User: An exposed loop leucine stands out in this site on the single-strand DNA-binding protein from Aquabacterium. How does an antibody Fv meet it?

Target: MGIESTVIGNMLTNPERRIVKVRGEDTTVTEFRVMADVYKRDDNDQLVQDEQKSEPVQVSVWNEKLGEEIARHFKAGCRLIIIGTQTIQTWQKDGQNHYQVQINAAAVGLVPYRIDRIEFRQKREASTSDQQAA

Starting Fv: VH: EVQLVESGGGLVQPGGSLRLSCAASGYTDKYYHTHWVRQAPGKGLEWVGYNLPGFGDTNYNEKFKGRFTISSDKSKNTAYLQMNSLRAEDTAVYYCSRWDFDSDPYYWGQGTLVTVSS VL: DIQMTQSPSSLSASVGDRVTITCRASQAIYEDLAWYQQKPGKAPKLLIYSASKLQTGVPSRFSGSGSGTDFTLTISSLQPEDFATYYCQEDKYNYLTFGQGTKVEIK

The two are predicted to dock like this:
């Protein structure tokens, strides 16, 4: 129950992994913060990034495998594209109302501006027989 | 390259307050963390917390939460550590350290000494 | 919270000795470990980042290895200027945790 959203922005915190219980079973969620780009119209009525504004967004990744790969490989400083379901979290502090935009990410993409090289894991070699199997 | 200079240290009585400053000069990334780290005489390094300018959160070592406040003034390229309810155990050299997102090296200031003594 | 445990707490060595310092994390931090050198009255100086990458300007006698939870700093041939205290530090999480330090003294 939320708005489907696409967020482009800069990863500001390293991913943190937490164990929470969902229907009595431990589930690992991966969380981090992104400063999302904000857009405006220029003099030619074209959408351009407003580099003087940003929107803080809390990102949650409930897919445990995706979250593990994000936690392993992504760090603060990455530029990301995030697709997911946006919600708003609210709370009170010192008598004042606060809110935080959240997104439950279905996909997280890396914008590769600062990537020196992409190297894939090697495929596991065709079997080296276990010496104990004989 | 960034250079950091801490200031504002000195002698203060227990229960007192002190504000430390960390002035930065040189190139500045759009996003960065400013950390405070302290070192008691003859002891190791202890993280105090950080501030992320332009984002609403500051994160603290729970040991100091409620007594210490980290803030910044981006127009002056300066970070602050406000220390309240000081105790003798807070006697230490206080360093600022800056983690720029686009740079690999962490920058450190020279430290400023805070002495809490009657 | 994560704990970083260094070993040994101190050691004595002679110029030319090979020195090995270890650091263990209480949780996996992959390769997100740095090593610092600190001389009396000075700020820490970064030696190694990402577990094994040598910081610019650091002599090649310093090397780092390890991943996950167990890490090693090695000085292949100790020089007079290497007598200092060495700290490991994790930056995997959104707080900094330092080891307790290892003091390297002249024998």
């Amino acid at each position: 129950m939320g708005i489907e959203s696409t967020v482009i922005g800069n990863m500001l915190t390293n991913p943190e992994r937490r164990i929470v219980k969902v229907r009595g079973e431990d589930t690992t969620v991966t969380e981090f913060r992104v400063m999302a780009d904000v857009y405006k119209r220029d003099d030619n009525d074209q959408l351009v990034q407003d580099e003087q504004k940003s929107e803080p967004v809390q990102v949650s990744v409930w897919n445990e495998k995706l979250g593990e790969e994000i936690a392993r490989h992504f760090k603060a400083g990455c530029r990301l594209i995030i697709i997911g379901t946006q919600t708003i979290q609210t709370w009170q502090k010192d008598g004042q109302n606060h809110y935080q935009v959240q997104i439950n990410a279905a996909a997280v993409g890396l914008v590769p501006y600062r990537i020196d090289r992409i190297e894939f894991r090697q495929k596991r070699e065709a079997s080296t027989s276990d010496q104990q199997a004989a | 390259e960034v250079q950091l200079v801490e200031s504002g240290g000195g002698l203060v009585q227990p229960g007192g307050s002190l504000r430390l400053s960390c002035a930065a000069s040189g190139y500045t990334d759009k996003y960065y963390h400013t950390h405070w780290v302290r070192q008691a005489p003859g002891k190791g390094l202890e993280w105090v917390g950080y501030n992320l300018p332009g984002f609403g959160d500051t994160n603290y070592n729970e040991k100091f939460k409620g007594r210490f406040t980290i803030s910044s003034d981006k127009s002056k390229n300066t970070a602050y550590l406000q220390m309240n309810s000081l105790r003798a155990e807070d006697t230490a050299v206080y360093y600022c350290s800056r983690w720029d997102f686009d740079s690999d090296p962490y920058y450190w200031g020279q430290g400023t000494l805070v002495t809490v003594s009657s | 919270d994560i704990q970083m445990t260094q070993s040994p707490s101190s050691l004595s060595a002679s110029v030319g000795d090979r020195v090995t310092i270890t650091c263990r994390a209480s949780q996996a931090i992959y390769e997100d470990l740095a090593w610092y050198q600190q001389k009396p009255g000075k700020a820490p100086k970064l030696l190694i980042y990402s577990a094994s990458k040598l910081q610019t300007g650091v002599p090649s006698r310093f090397s780092g290895s390890g991943s996950g939870t167990d890490f090693t700093l090695t000085i292949s041939s100790l020089q007079p200027e290497d007598f200092a205290t060495y700290y490991c530090q994790e930056d995997k999480y959104n707080y900094l945790t330092f080891g307790q330090g290892t003091k390297v003294e002249i024998k």

Expert: VH surrounds that leucine, target L12, while VL meets target N14, R72 and K75. Numbering is sequential along each chain, and residues without VH or VL are the target's. All structures and binding outcomes here are computed, not measured. Each variant is compared with its parent, the best design so far.

User: VH K30->H + Y31->I: keep or toss?

Expert: Toss; predicted binding worsens. VH Y31 rests against N10, L12 and M35, while VH K30 grazes E51. Neither replacement holds a steady contact, so losing the broad ring may contribute.

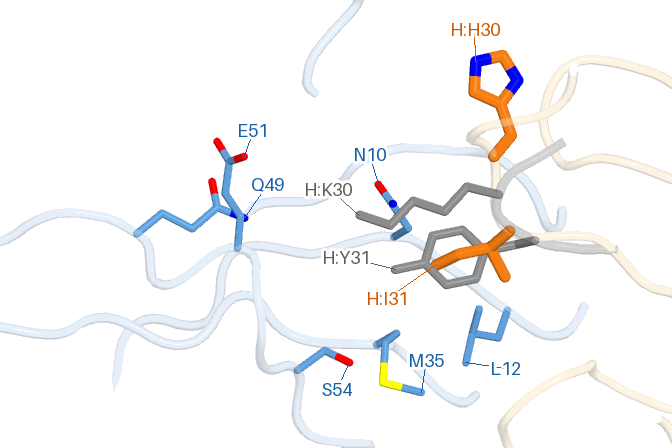
VH K30->H + Y31->I near target N10, L12, M35 and E51, with old side chains gray, new ones orange and the target blue. Dashes in these pictures mark polar contacts in a single prediction; the description keeps to bonds found in a majority of the models.

User: Summarise the binding consequence of VL D91->L + N94->G.

Expert: Greatly reduced binding is predicted. In the parent, VL D91's backbone hydrogen-bonds to N14, and VL N94 bonds to E16 and the N14 backbone. The variant has no reliable docking arrangement, so blaming this polar network remains an inference.

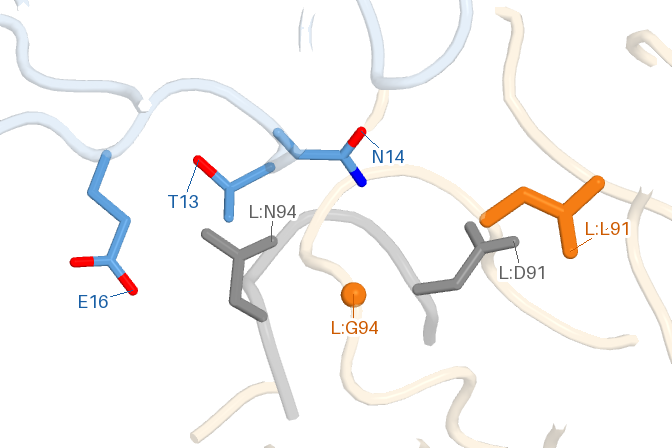
VL D91->L + N94->G near target T13, N14 and E16.

User: Does VH F55->T + VL K92->F weaken the hold?

Expert: No, the modelled hold is about the same. At VH 55, threonine keeps M35 but gives up L12, R33 and P56. VL 92 trades its bond to A71's backbone for one from its own backbone to N14. New links, including a VL D91 salt bridge to K75, may compensate. The parent stays.

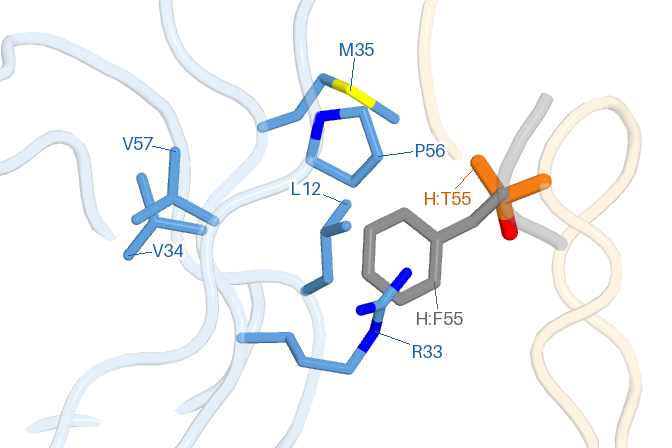
VH F55->T near target L12, R33, M35 and P56.

User: Does VL D91->Q + Y93->T outperform the parent?

Expert: Yes, in the predictions, and it becomes the parent. VL 91 keeps its backbone hydrogen bond to N14, and VL 93, previously just brushing N14, adds another. VH F55 also reaches V57. The loop may sit better, though neither change is tested alone.

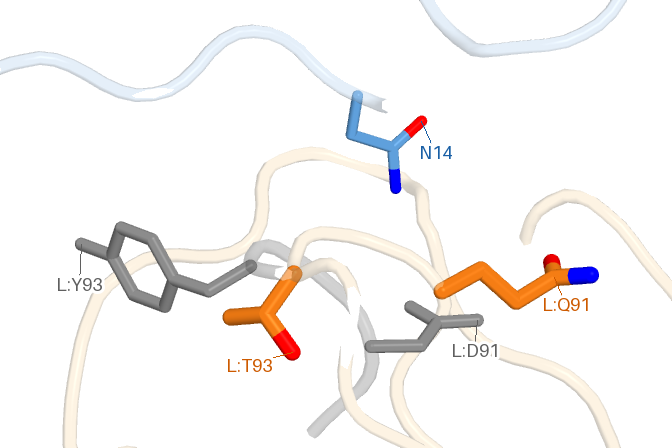
VL D91->Q + Y93->T beside target N14.

User: Keep or toss VH Y31->D + Y32->H + D57->L + VL K92->R?

Expert: Toss; computed binding falls. VH 31 leaves M35, and VH 57 swaps its R33 salt bridge for packing against T13 and R33. VH 32 stays disengaged, and VL 92 keeps its hydrogen bonds. The pose also moves, obscuring the cause.

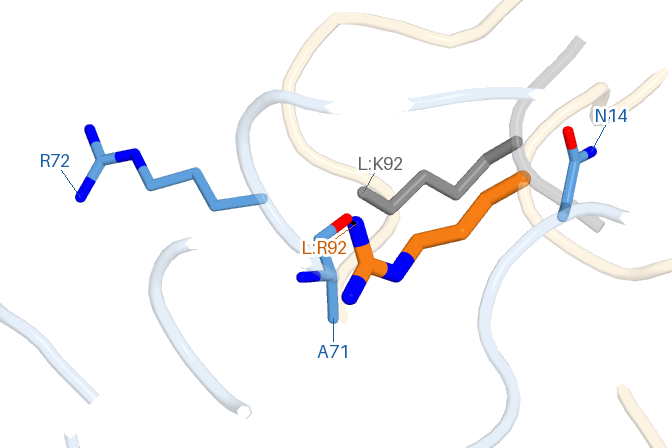
VL K92->R near target N14, A71 and R72.

User: What follows from VH D57->S + VL Y30->R + S50->G + K53->G?

Expert: Much weaker predicted binding. The VH 57 salt bridge to R33 becomes a hydrogen bond, and the glycines lose faint contacts with K75 and D116. VL R30 bonds to the A71 and R72 backbones, but VL K92 loses A71. Extra positive charge beside R72 may be unfavorable.

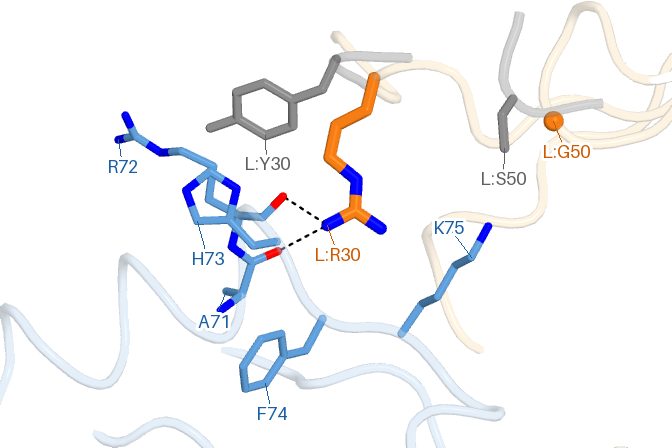
VL Y30->R + S50->G near target A71, R72 and K75.

User: Does VH D29->Y + F55->R loosen the grip?

Expert: Yes, the expected grip weakens. VH 29 makes no steady contact either way. In a shifted pose, VH R55 keeps P56 and reaches Y99 but abandons L12, R33, V57 and Q100. A cation plausibly suits this greasy patch beside R33 poorly.

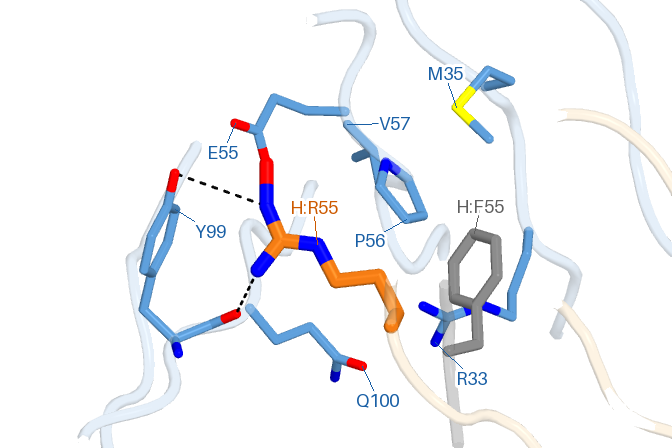
VH F55->R near target R33, P56, V57 and Y99.

User: Does VH D29->K + L52->F beat the parent?

Expert: No, it is predicted to underperform. VH 29 remains disengaged, and VH 52 touches L12 with either side chain. VH F55 loses V57 and VH W99 loses G77, so the larger ring may disturb nearby packing.

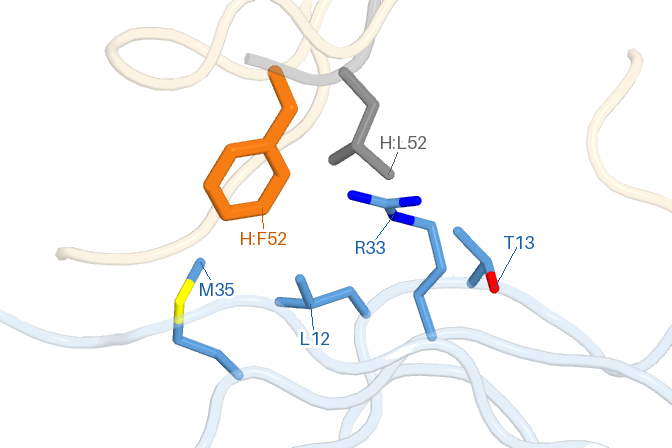
VH L52->F near target L12, T13, R33 and M35.

User: VH F55->V + D102->L: keep or toss?

Expert: Keep; modelled binding improves, making this the parent. VH V55 covers L12, M35 and P56 as the pose shifts. VH 102, formerly without steady contact, now nestles against K75, G77 and R114, its backbone bonding to R114. That new surface may outweigh a lost VH D104 salt bridge to R114.

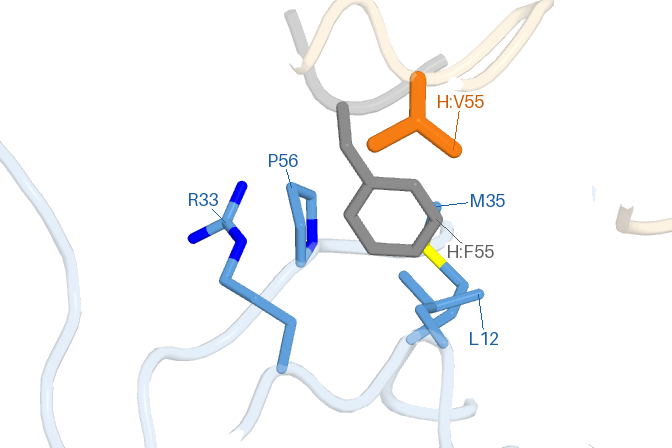
VH F55->V near target L12, M35 and P56, with the old binder laid onto the new pose.

User: Summarise the effect of VH Y31->P + W99->D.

Expert: Predicted binding is essentially unaltered, so the parent stays. VH P31 keeps L12 but drops N10 and M35, while VH 99 lets go of N14 and A76. The pose shifts, and VH F101 finds N10 and R114 instead of its former partners. These contacts don't readily explain the tie.

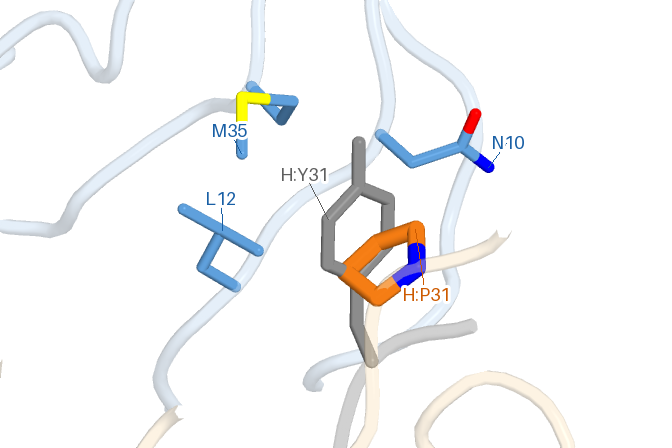
VH Y31->P near target N10, L12 and M35.

User: Does VH S103->N + VL T93->G reduce the hold?

Expert: No, the computed hold is comparable, and neither change is kept. VH 103 goes from skimming R114 to hydrogen-bonding with it. VL 93 still bonds to N14 through its backbone, which even glycine can supply.

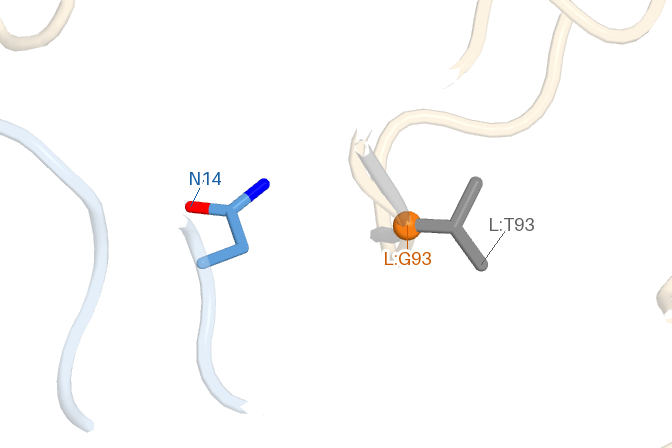
VL T93->G beside target N14.

User: Is VH Y50->N + VL K92->N better than the parent?

Expert: No, predicted binding is worse. VH 50 loses a marginal T13 contact, and VL 92 loses its hydrogen bonds to N14 and the A71 backbone. Asparagine may be too short to bridge those loop and helix residues.

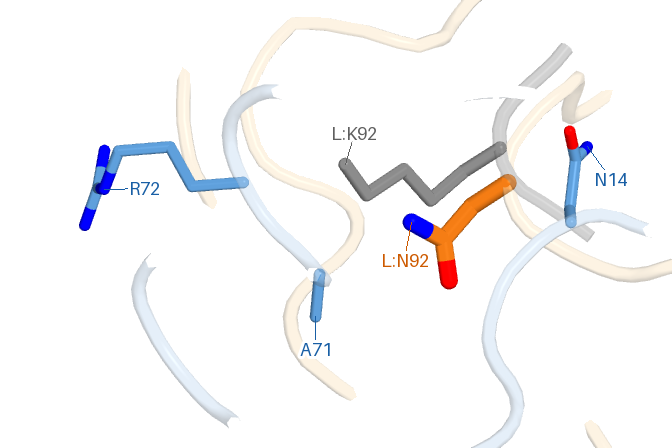
VL K92->N near target N14, A71 and R72.

User: Keep or toss VH Y50->N + VL D32->N?

Expert: Toss; expected binding drops. Neutralising VL D32 removes its K75 salt bridge, VH 50 leaves T13, and VH H33 loses its bond to L12's backbone. The charge may matter, but VH Y50->N, shared with the previous variant, could underlie both declines.

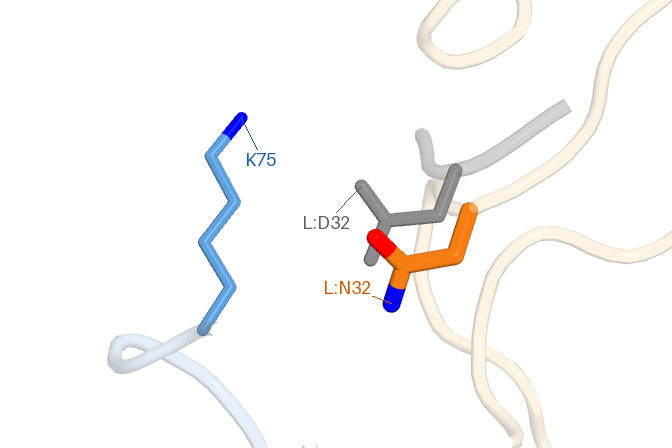
VL D32->N beside target K75.

User: How does VH L52->I + D57->W + F101->M + VL Y30->W affect binding?

Expert: Predicted binding is enhanced, and this becomes the parent. VH I52 settles against L12, which leucine only grazed. VH W57 replaces the R33 salt bridge with packing, and VL W30 lies against R72 as tyrosine did; broad aromatic faces suit arginine. VH M101 retains L12, A76 and G77. Nearby, VH L102 gains C78 and a backbone-to-backbone bond with A76, and VH D104 regains R114. The changes share the credit.

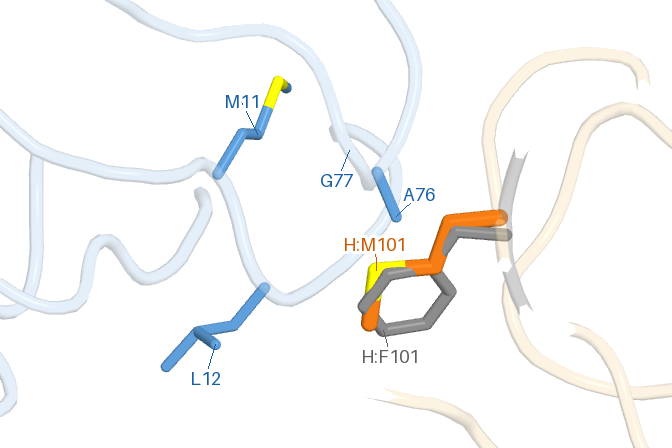
VH F101->M near target L12, A76 and G77.

User: Does VH W57->R + W99->N weaken the hold?

Expert: Yes, the modelled hold weakens. VH R57 still touches R33 but brings like charges together, and VH 99 loses N14 and A76. Since losing those contacts was tolerated earlier, repulsion is a plausible cause.

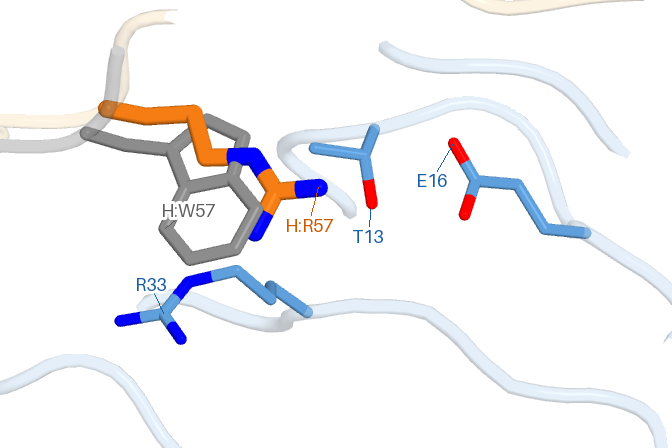
VH W57->R near target T13, E16 and R33.

User: Does VH K30->Q + Y31->H outperform the parent?

Expert: No, it falls far behind in the predictions. VH K30 forms a salt bridge with E51 in this parent, which neutral glutamine cannot. VH H31 keeps L12 and M35 but misses N10. Either loss could contribute.

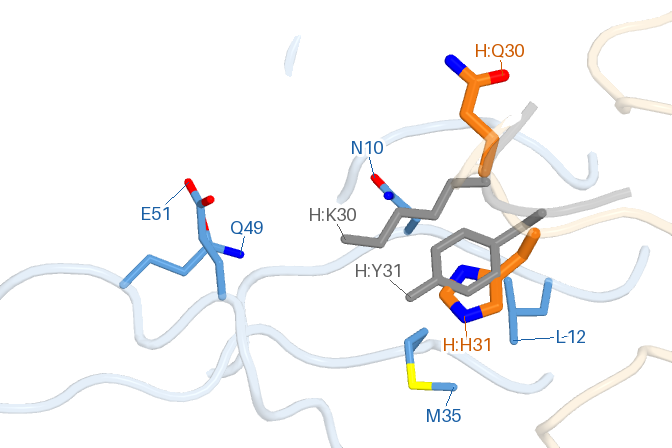
VH K30->Q + Y31->H near target N10, L12, M35 and E51.

User: VH W57->Q + D104->W: keep or toss?

Expert: Toss; computed binding worsens sharply. VH 57 exchanges aromatic packing on R33 for a hydrogen bond. VH 104 loses its R114 salt bridge and merely brushes K75. The VH K30 bridge to E51 also disappears, suggesting wider disruption.

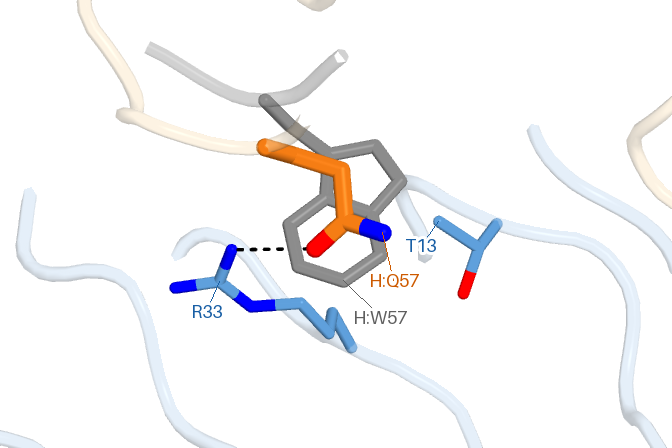
VH W57->Q near target T13 and R33.

User: Which design is best overall?

Expert: The one carrying VH L52->I + F55->V + D57->W + F101->M + D102->L and VL Y30->W + D91->Q + Y93->T. Its modelled interface is confident, and its predicted binding far exceeds the starting Fv's.

Final Fv: VH: EVQLVESGGGLVQPGGSLRLSCAASGYTDKYYHTHWVRQAPGKGLEWVGYNIPGVGWTNYNEKFKGRFTISSDKSKNTAYLQMNSLRAEDTAVYYCSRWDMLSDPYYWGQGTLVTVSS VL: DIQMTQSPSSLSASVGDRVTITCRASQAIWEDLAWYQQKPGKAPKLLIYSASKLQTGVPSRFSGSGSGTDFTLTISSLQPEDFATYYCQEQKTNYLTFGQGTKVEIK

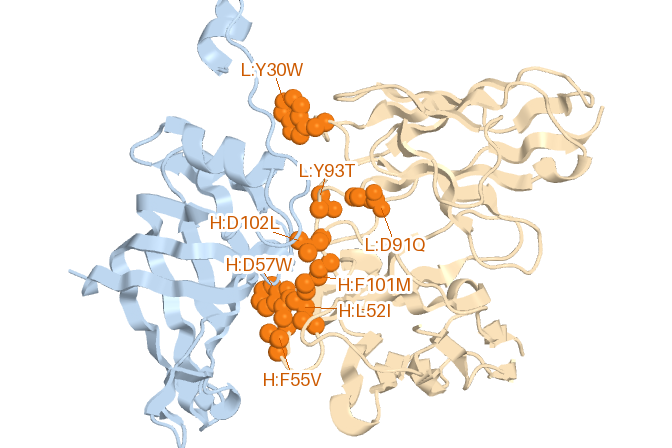
The final complex, target pale blue and binder pale orange, with side chains that differ from the start as orange spheres.

User: What does this target want from a binder?

Expert: The predictions favor hydrophobic cover around L12 and M35: tyrosine at VH 31 and aliphatic side chains at VH 52, 55 and 101, with VH H33 bonding to L12's backbone. Leucine at VH 102 extends that cover toward G77 and C78. Tryptophans at VH 57 and VL 30 suit R33 and R72, while VH K30 and VH D104 supply opposite charges for E51 and R114. The polar edge favors VL 93's backbone and VL N94 at N14, and a long VL K92 reaching the helix backbone.

They disfavor arginine at VH 55, VH 57 or VL 30, phenylalanine at VH 52, asparagine at VH 50, and stripping the polar groups from VL 91 and 94. Every variant combines changes, so each single-position preference remains an inference.